Biochemist: The target is an elongation factor from Salinivibrio: MPITPYAVPADTVRHELEIKKSRFITYLAHTPGEQEAKQFIQSLREAYPDARHHCWAFVAGRPESSVQWGCGDDGEPAGTAGKPMLAQLSGANVGEICAVVVRYFGGIKLGTGGLVKAYGSSVQQALGLLTTREVAVTVPYTISCEYAHIDTIESLLKQYDGVQLDAEFSHNVRLSVRIDARYIDVFLEALKNQTRGQASAHPLEHKTTSGT

The starting design is a 66-residue minibinder: MPTVDDLLREYRRALGEPSEADRAFIALYAEIFGPNAHDPAVVERLRRLLEFALANPGKGEARAPQ

Folding the sequences together gives this model.
Amino acid sequence: MPITPYAVPADTVRHELEIKKSRFITYLAHTPGEQEAKQFIQSLREAYPDARHHCWAFVAGRPESSVQWGCGDDGEPAGTAGKPMLAQLSGANVGEICAVVVRYFGGIKLGTGGLVKAYGSSVQQALGLLTTREVAVTVPYTISCEYAHIDTIESLLKQYDGVQLDAEFSHNVRLSVRIDARYIDVFLEALKNQTRGQASAHPLEHKTTSGT
Amino acid sequence: MPTVDDLLREYRRALGEPSEADRAFIALYAEIFGPNAHDPAVVERLRRLLEFALANPGKGEARAPQ
């Protein structure tokens, strides 16, 4: 299970490159998910309505997860824009990122190999300007406890950079929390010790054993 | 340690003659892969990138399954 924190964009980057009189205007943005990446792409189509090409690629989740990859050539010859852009993002070890390159044709053909190089270079140079911040991998838990333990649990969450998502109050308390994957064992040990074993914590998940 | 020539031979065996765009992509892939060959996590990501690219030859858009 990957527990290592990963880099995400801290800011939006804009970079412009001219190749054979064509303009390549590159944007890199923090897009925490595929829906956000698609919204960012659409926003650039609207900002540059006179451009014929708004080529795109994203790694919208963790850097190692290909499940949220996408790329598109947007009217460029197939395989000449989106794939080179995705290759550069994948090599950068950054997650939750979308790249868009807006192209204005300058009158000189680049050829298909030239386009691959131009789109690759555009994203590569923009990545050189990117600042990043670290995000942690977190795991959701349910904590069941007595009312007397709430302050203790809140202090432990603060100590280990955990967050409370929700609370249900009945004869006892159920807290829905997210815990940094690096600190789960230490957190659970401290919870046991400081509540004298009277609070319990379990991963917050539906059992996903798919019945077939 | 795959070279561009090794990758092109593998491509020809599996898929036939690469297009100009495919050859340029393979060269780009090799440039990215070489510096990262020491990191197993990055190597796995780049291997998946190659699989993704080869599975979608000639497509204008490519997405992972939802």

How does it sit?

Structural biologist: Its second helix lies against target Pro84, Ala87 and Val116, its third covers target Trp69 and Leu86, and its tail runs along a target strand. Every structure and binding effect discussed here is computed rather than measured. In each contact, the binder's residue comes first and its target partners follow.

Biochemist: Each trial mutates the best design so far, the parent. What does L49W+E61Y do?

Structural biologist: Leu49 nestles against Trp69, Leu86 and Ala87, and Glu61 against Trp56. Predicted binding is much weaker. No reliable pose emerges; tryptophan may be too bulky for leucine's place.

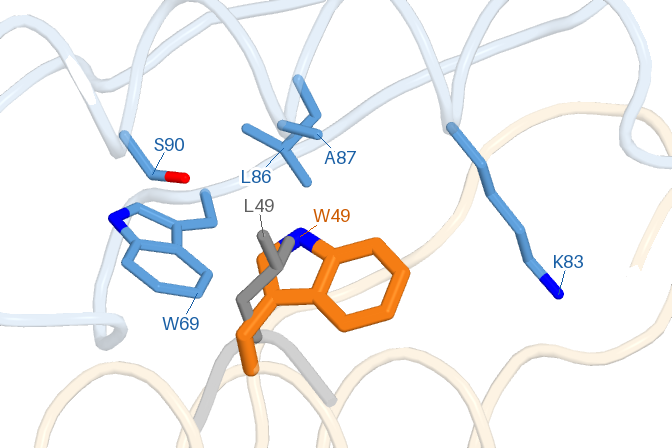
L49W, with the old side chain gray, the new one orange, and target residues including Trp69, Leu86 and Ala87 blue. Here and below, any dashes link polar atoms that lie close in one sampled model; some don't hold up in repeat predictions, and the text doesn't count them.

Biochemist: And A53P+K59M?

Structural biologist: Ala53's backbone hydrogen-bonds to Lys83, while Lys59 grazes Asp73. Predicted affinity is about unchanged, so the parent stays. Neither new residue holds a contact, but the binder shifts, and Phe33 meeting Gly91 may help compensate.

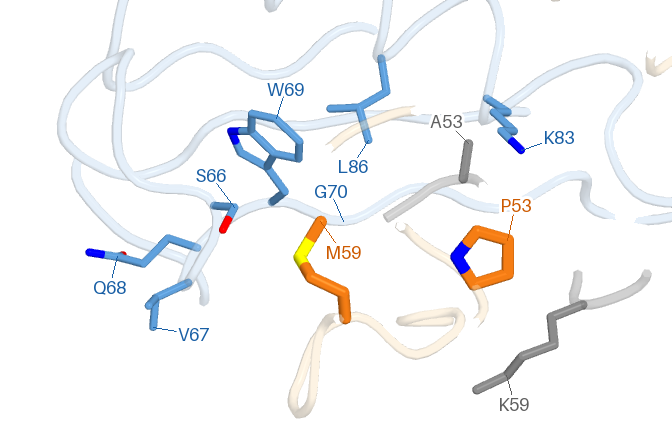
A53P+K59M near target Trp69 and Lys83, with the old binder superimposed on the new pose.

Biochemist: What about F25R+N36D?

Structural biologist: Phe25 rests on Lys83 and Ala87; Asn36 brushes Gly91. The variant ranks far worse. Its placement is uncertain, perhaps because arginine brings positive charge beside target Lys83.

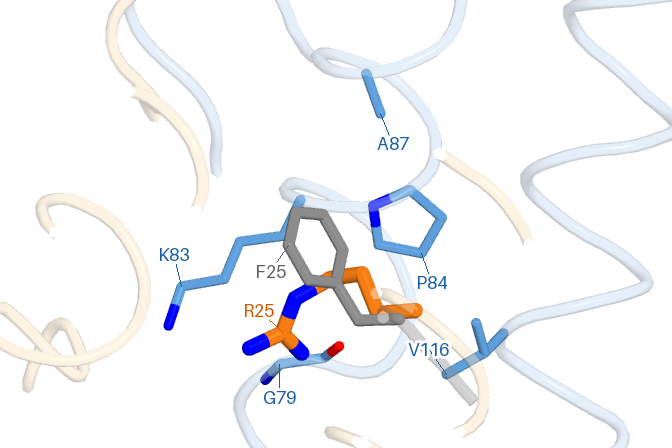
F25R overlaid on the parent's pose, near target Lys83 and Ala87.

Biochemist: How does R48N+P57S+A62K fare?

Structural biologist: Arg48 leans on Trp69, Pro57 skims Lys83, and Ala62 shares a backbone hydrogen bond with Cys71. It ranks about the same and is not kept. Lys62 touches Cys71, but Asn48 loses Trp69 and some backbone bonds go, so the contacts don't explain the tie.

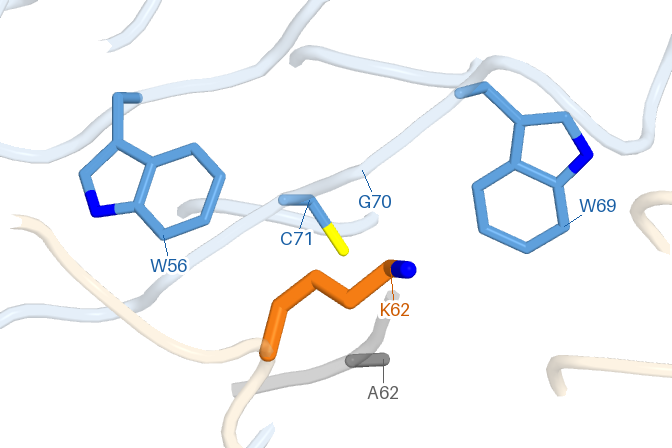
A62K beside target Trp56 and Cys71.

Biochemist: And R45F+F52Y+P57G?

Structural biologist: Arg45 hydrogen-bonds to Ser90 and Asn93, Phe52 covers Trp69, Cys71 and Leu86, and Pro57 grazes Lys83. Predicted binding is similar, and the parent remains. Tyr52 keeps only Trp69, while Phe45 settles on Leu86, Ala87 and Ser90, possibly trading hydrogen bonds for nonpolar packing.

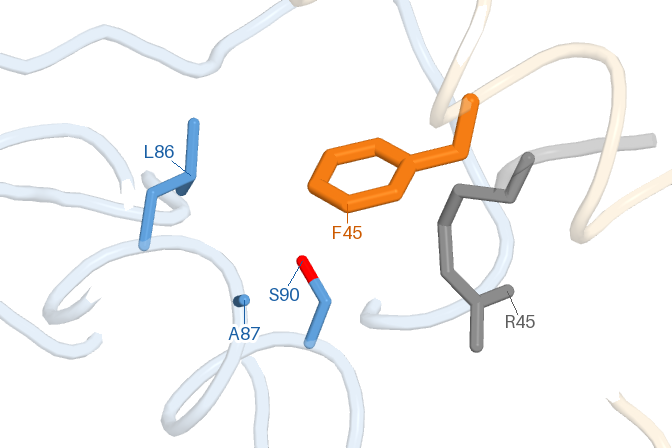
R45F near target Leu86, Ala87 and Ser90, with the old binder superimposed on the new pose.

Biochemist: What happens with L28F+Q66H?

Structural biologist: Leu28 sits on Pro84, and Gln66 hydrogen-bonds to Glu34. Predicted affinity decreases sharply. Phe28 additionally reaches Val116, Lys117 and Gly120, but the binder moves and Glu20 loses Thr112. The ring may displace the helix, though His66 also gives up Glu34.

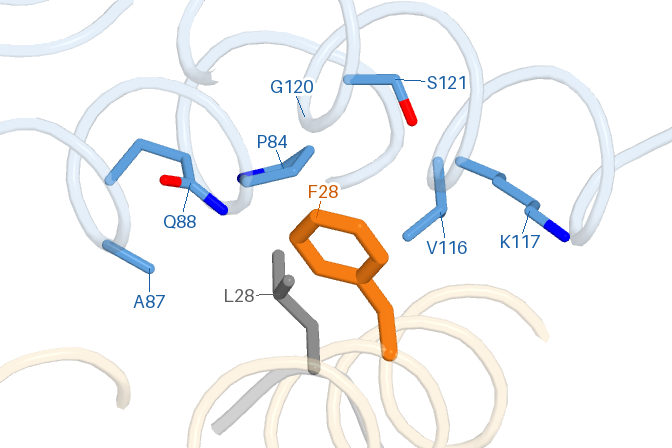
L28F among target Pro84, Val116, Lys117 and Gly120.

Biochemist: And L49I+E61M+P65V?

Structural biologist: Leu49 and Glu61 contact Trp69 and Trp56 respectively; Pro65 brushes Val67. This is a far poorer predicted binder. It finds no dependable pose, conceivably because isoleucine's branching near the backbone fits badly.

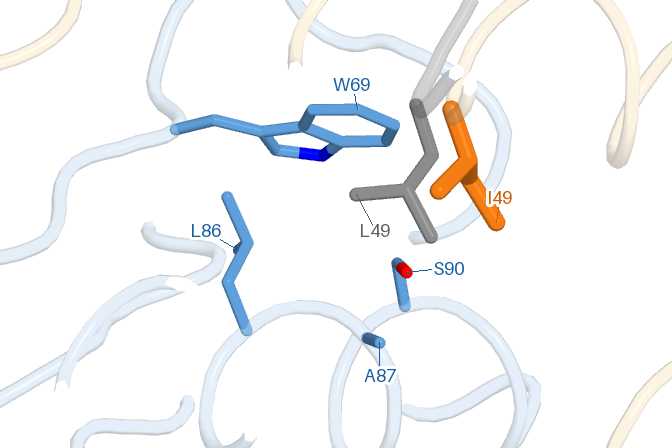
L49I beside target Trp69, Leu86 and Ala87.

Biochemist: What of R45E+A53N+G60R?

Structural biologist: Arg45 bonds to Ser90 and Asn93, and the backbones of Ala53 and Gly60 to Lys83 and Asp73 respectively. It ranks far worse. With no trustworthy pose, both the charge reversal and the loss of glycine's flexibility are suspects.

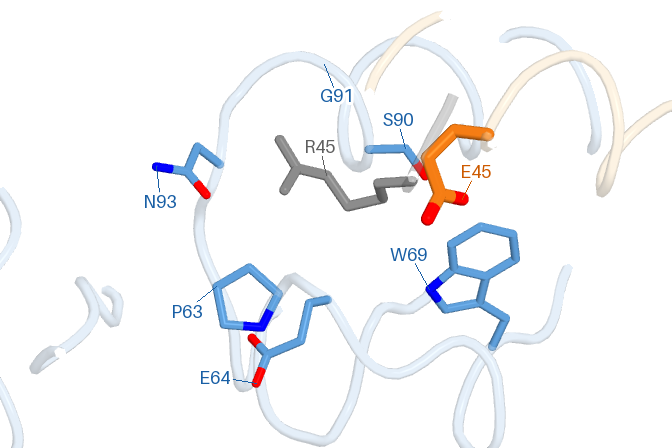
R45E overlaid on the parent's pose, near target Glu64, Ser90 and Asn93.

Biochemist: And A21W+L49W?

Structural biologist: Ala21 lightly touches the surface around Gly79, and Leu49 lies against Trp69, Leu86 and Ala87. The variant is expected to be a much weaker binder. Its pose is unresolved; either tryptophan could crowd the interface.

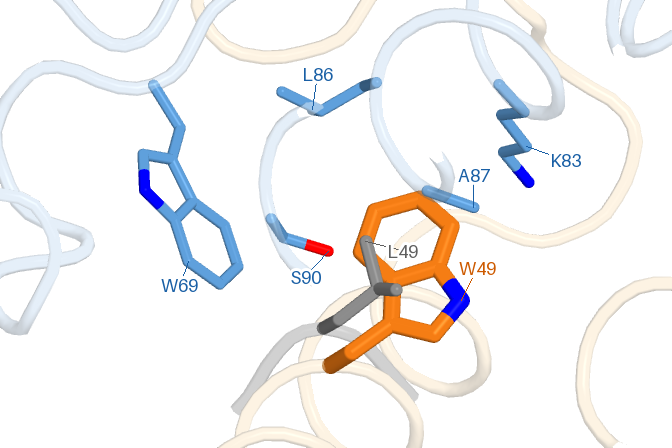
L49W near target Trp69, Leu86 and Ser90.

Biochemist: How about I32Y+L49V?

Structural biologist: Ile32 contacts Ala87 and Gln88, and Leu49 spans Trp69, Leu86 and Ala87. Predicted binding is far weaker. In a shifted pose, Tyr32 loses Ala87 and Val49 loses Leu86, suggesting that this patch is particular about shape.

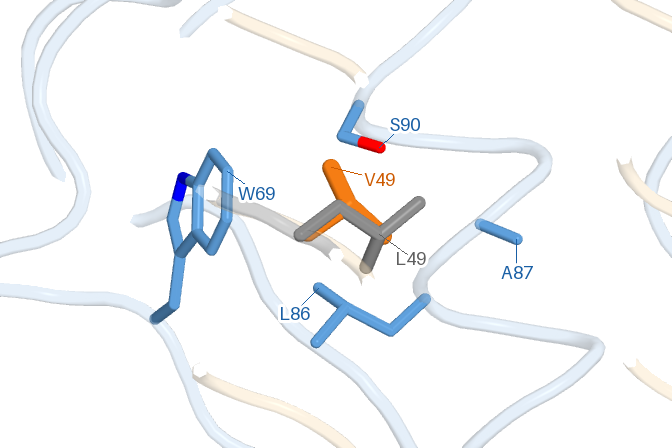
L49V facing target Trp69, Leu86 and Ala87.

Biochemist: And L28I+I32T?

Structural biologist: Leu28 rests on Pro84, Ile32 on Ala87 and Gln88. Predicted affinity decreases. Ile28 turns to Val116 and Lys117, and Thr32 only grazes Gln88, probably loosening the nonpolar grip on the target helix.

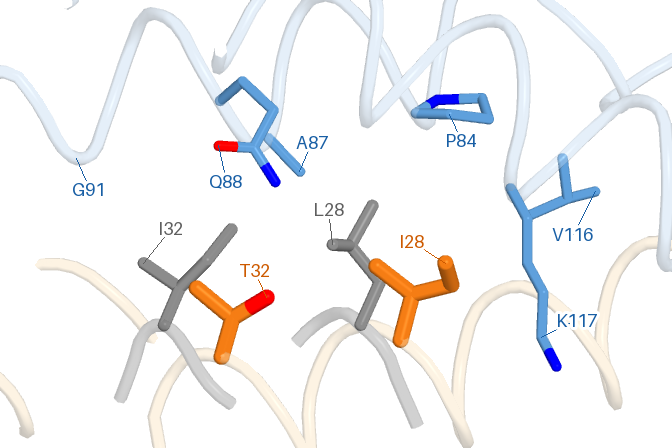
L28I+I32T near target Pro84, Gln88 and Val116.

Biochemist: What does L28K+N56R+E61A do?

Structural biologist: Leu28 meets Pro84, Asn56's backbone bonds to Lys83, and Glu61 touches Trp56. It is a much poorer predicted binder. No clear pose forms; burying lysine's charge could be costly.

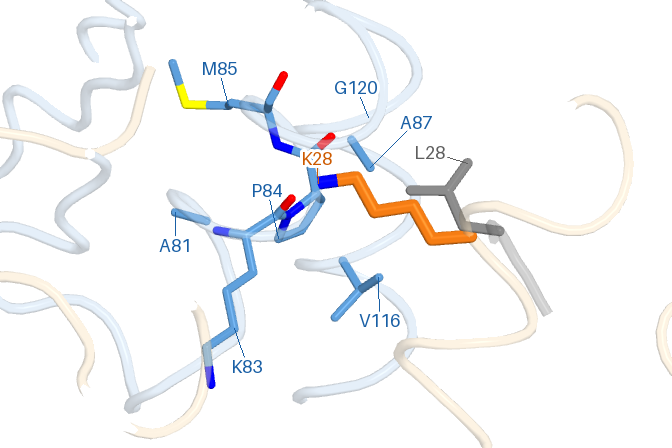
L28K overlaid on the parent's pose, near target Pro84 and Val116.

Biochemist: And R48K+E51R?

Structural biologist: Arg48 lies on Trp69, while Glu51 has no lasting contact. Predicted binding is stronger, and this becomes the parent. Lys48 keeps Trp69 and adds a hydrogen bond to Glu64's backbone, which may help. Arg51 holds no contact, but could contribute through its charge.

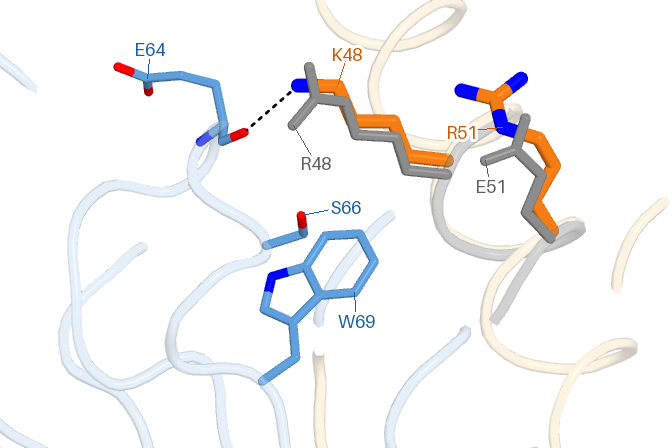
R48K+E51R with target Glu64, Ser66 and Trp69.

Biochemist: What about E20L+E61R?

Structural biologist: Glu20 touches Thr112, and Glu61 touches Trp56. The variant ranks far worse. It cannot be placed reliably; either glutamate might help orient the binder.

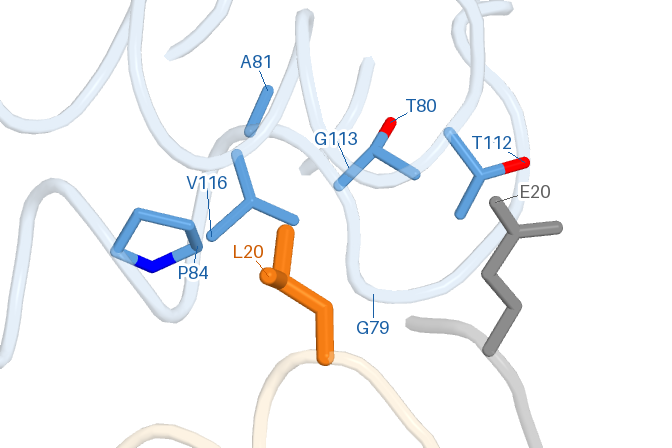
E20L overlaid on the parent's pose, near target Thr112 and Gly113.

Biochemist: And I32T+K48H?

Structural biologist: Ile32 covers Ala87 and Gln88; Lys48 engages Glu64 and Trp69. Predicted affinity decreases greatly. Thr32 hydrogen-bonds to Gln88 but leaves Ala87, and His48 retains only Trp69. The new bond apparently cannot repay those losses.

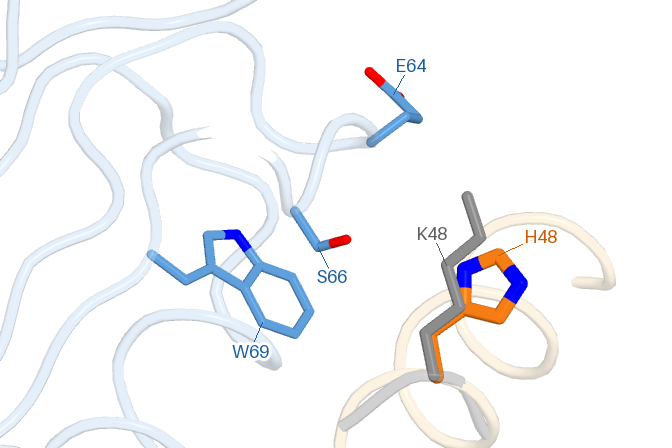
K48H beside target Glu64 and Trp69.

Biochemist: How does R45E+R63F do?

Structural biologist: Arg45 reaches Pro63, Trp69, Ser90 and Asn93; Arg63 forms a salt bridge with Glu34, close to Lys38. Predicted binding is much weaker. Glu45 holds only Ser90, and Phe63 lies against Lys38, Trp56 and Phe58. Losing either arginine's interactions could be responsible.

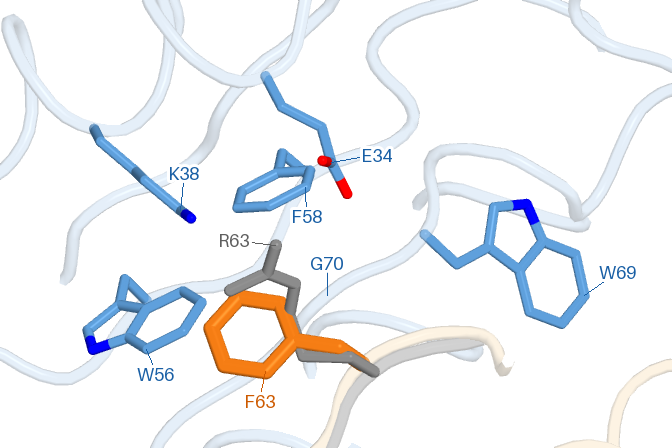
R63F among target Glu34, Lys38, Trp56 and Phe58.

Biochemist: And F25N+V42T+K48R?

Structural biologist: Phe25 leans on Lys83, Val42 has no stable partner, and Lys48 engages Glu64 and Trp69. This is a better predicted binder and becomes the parent. Asn25 hydrogen-bonds to Gly79's backbone and touches Val116. Arg48 keeps lysine's contacts and also presses against Glu64, while Thr42 stays free. The new bond and packing plausibly help, though no mutation is isolated.

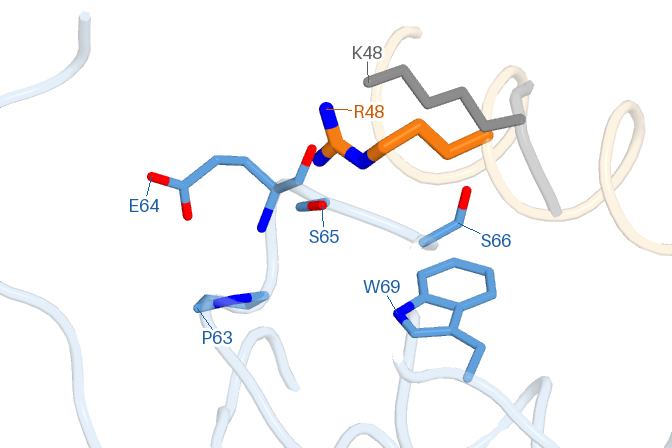
K48R beside target Glu64 and Trp69.

Biochemist: Which design is best overall?

Structural biologist: That one, which ranks far better than the start. With Arg48 restored, it carries F25N+V42T+E51R: MPTVDDLLREYRRALGEPSEADRANIALYAEIFGPNAHDPATVERLRRLLRFALANPGKGEARAPQ

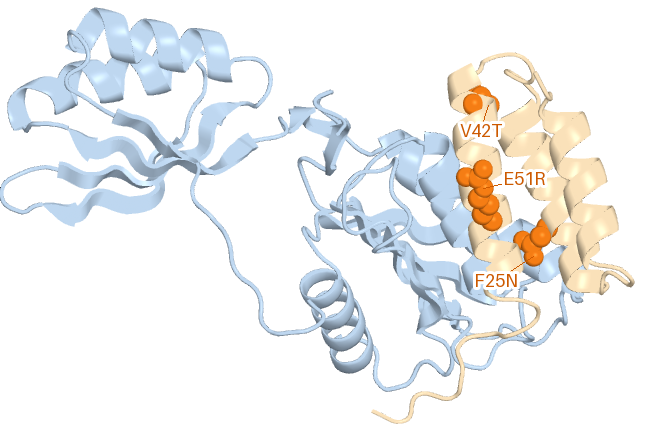
The final complex, with the target pale blue, the binder pale orange, and F25N+V42T+E51R as orange spheres.

Biochemist: So what does this target want from a binder?

Structural biologist: The predictions favor a closely fitted nonpolar core: Leu49 and Phe52 on target Trp69 and Leu86, Leu28 on Pro84 and Val116, and Ile32 on Ala87 and Gln88. Around it, they favor side chains that hydrogen-bond to the target's backbone, with arginine or lysine at 48 reaching Glu64 and asparagine at 25 reaching Gly79. Glu20, Arg45 and Glu61 persist at the edges, although Phe45 with Tyr52 is tolerated.

They disfavor reshaping binder positions 28, 32 and 49, putting arginine at 25 or glutamate at 45, and replacing Glu61. Since every trial combines mutations, each of these preferences remains an inference.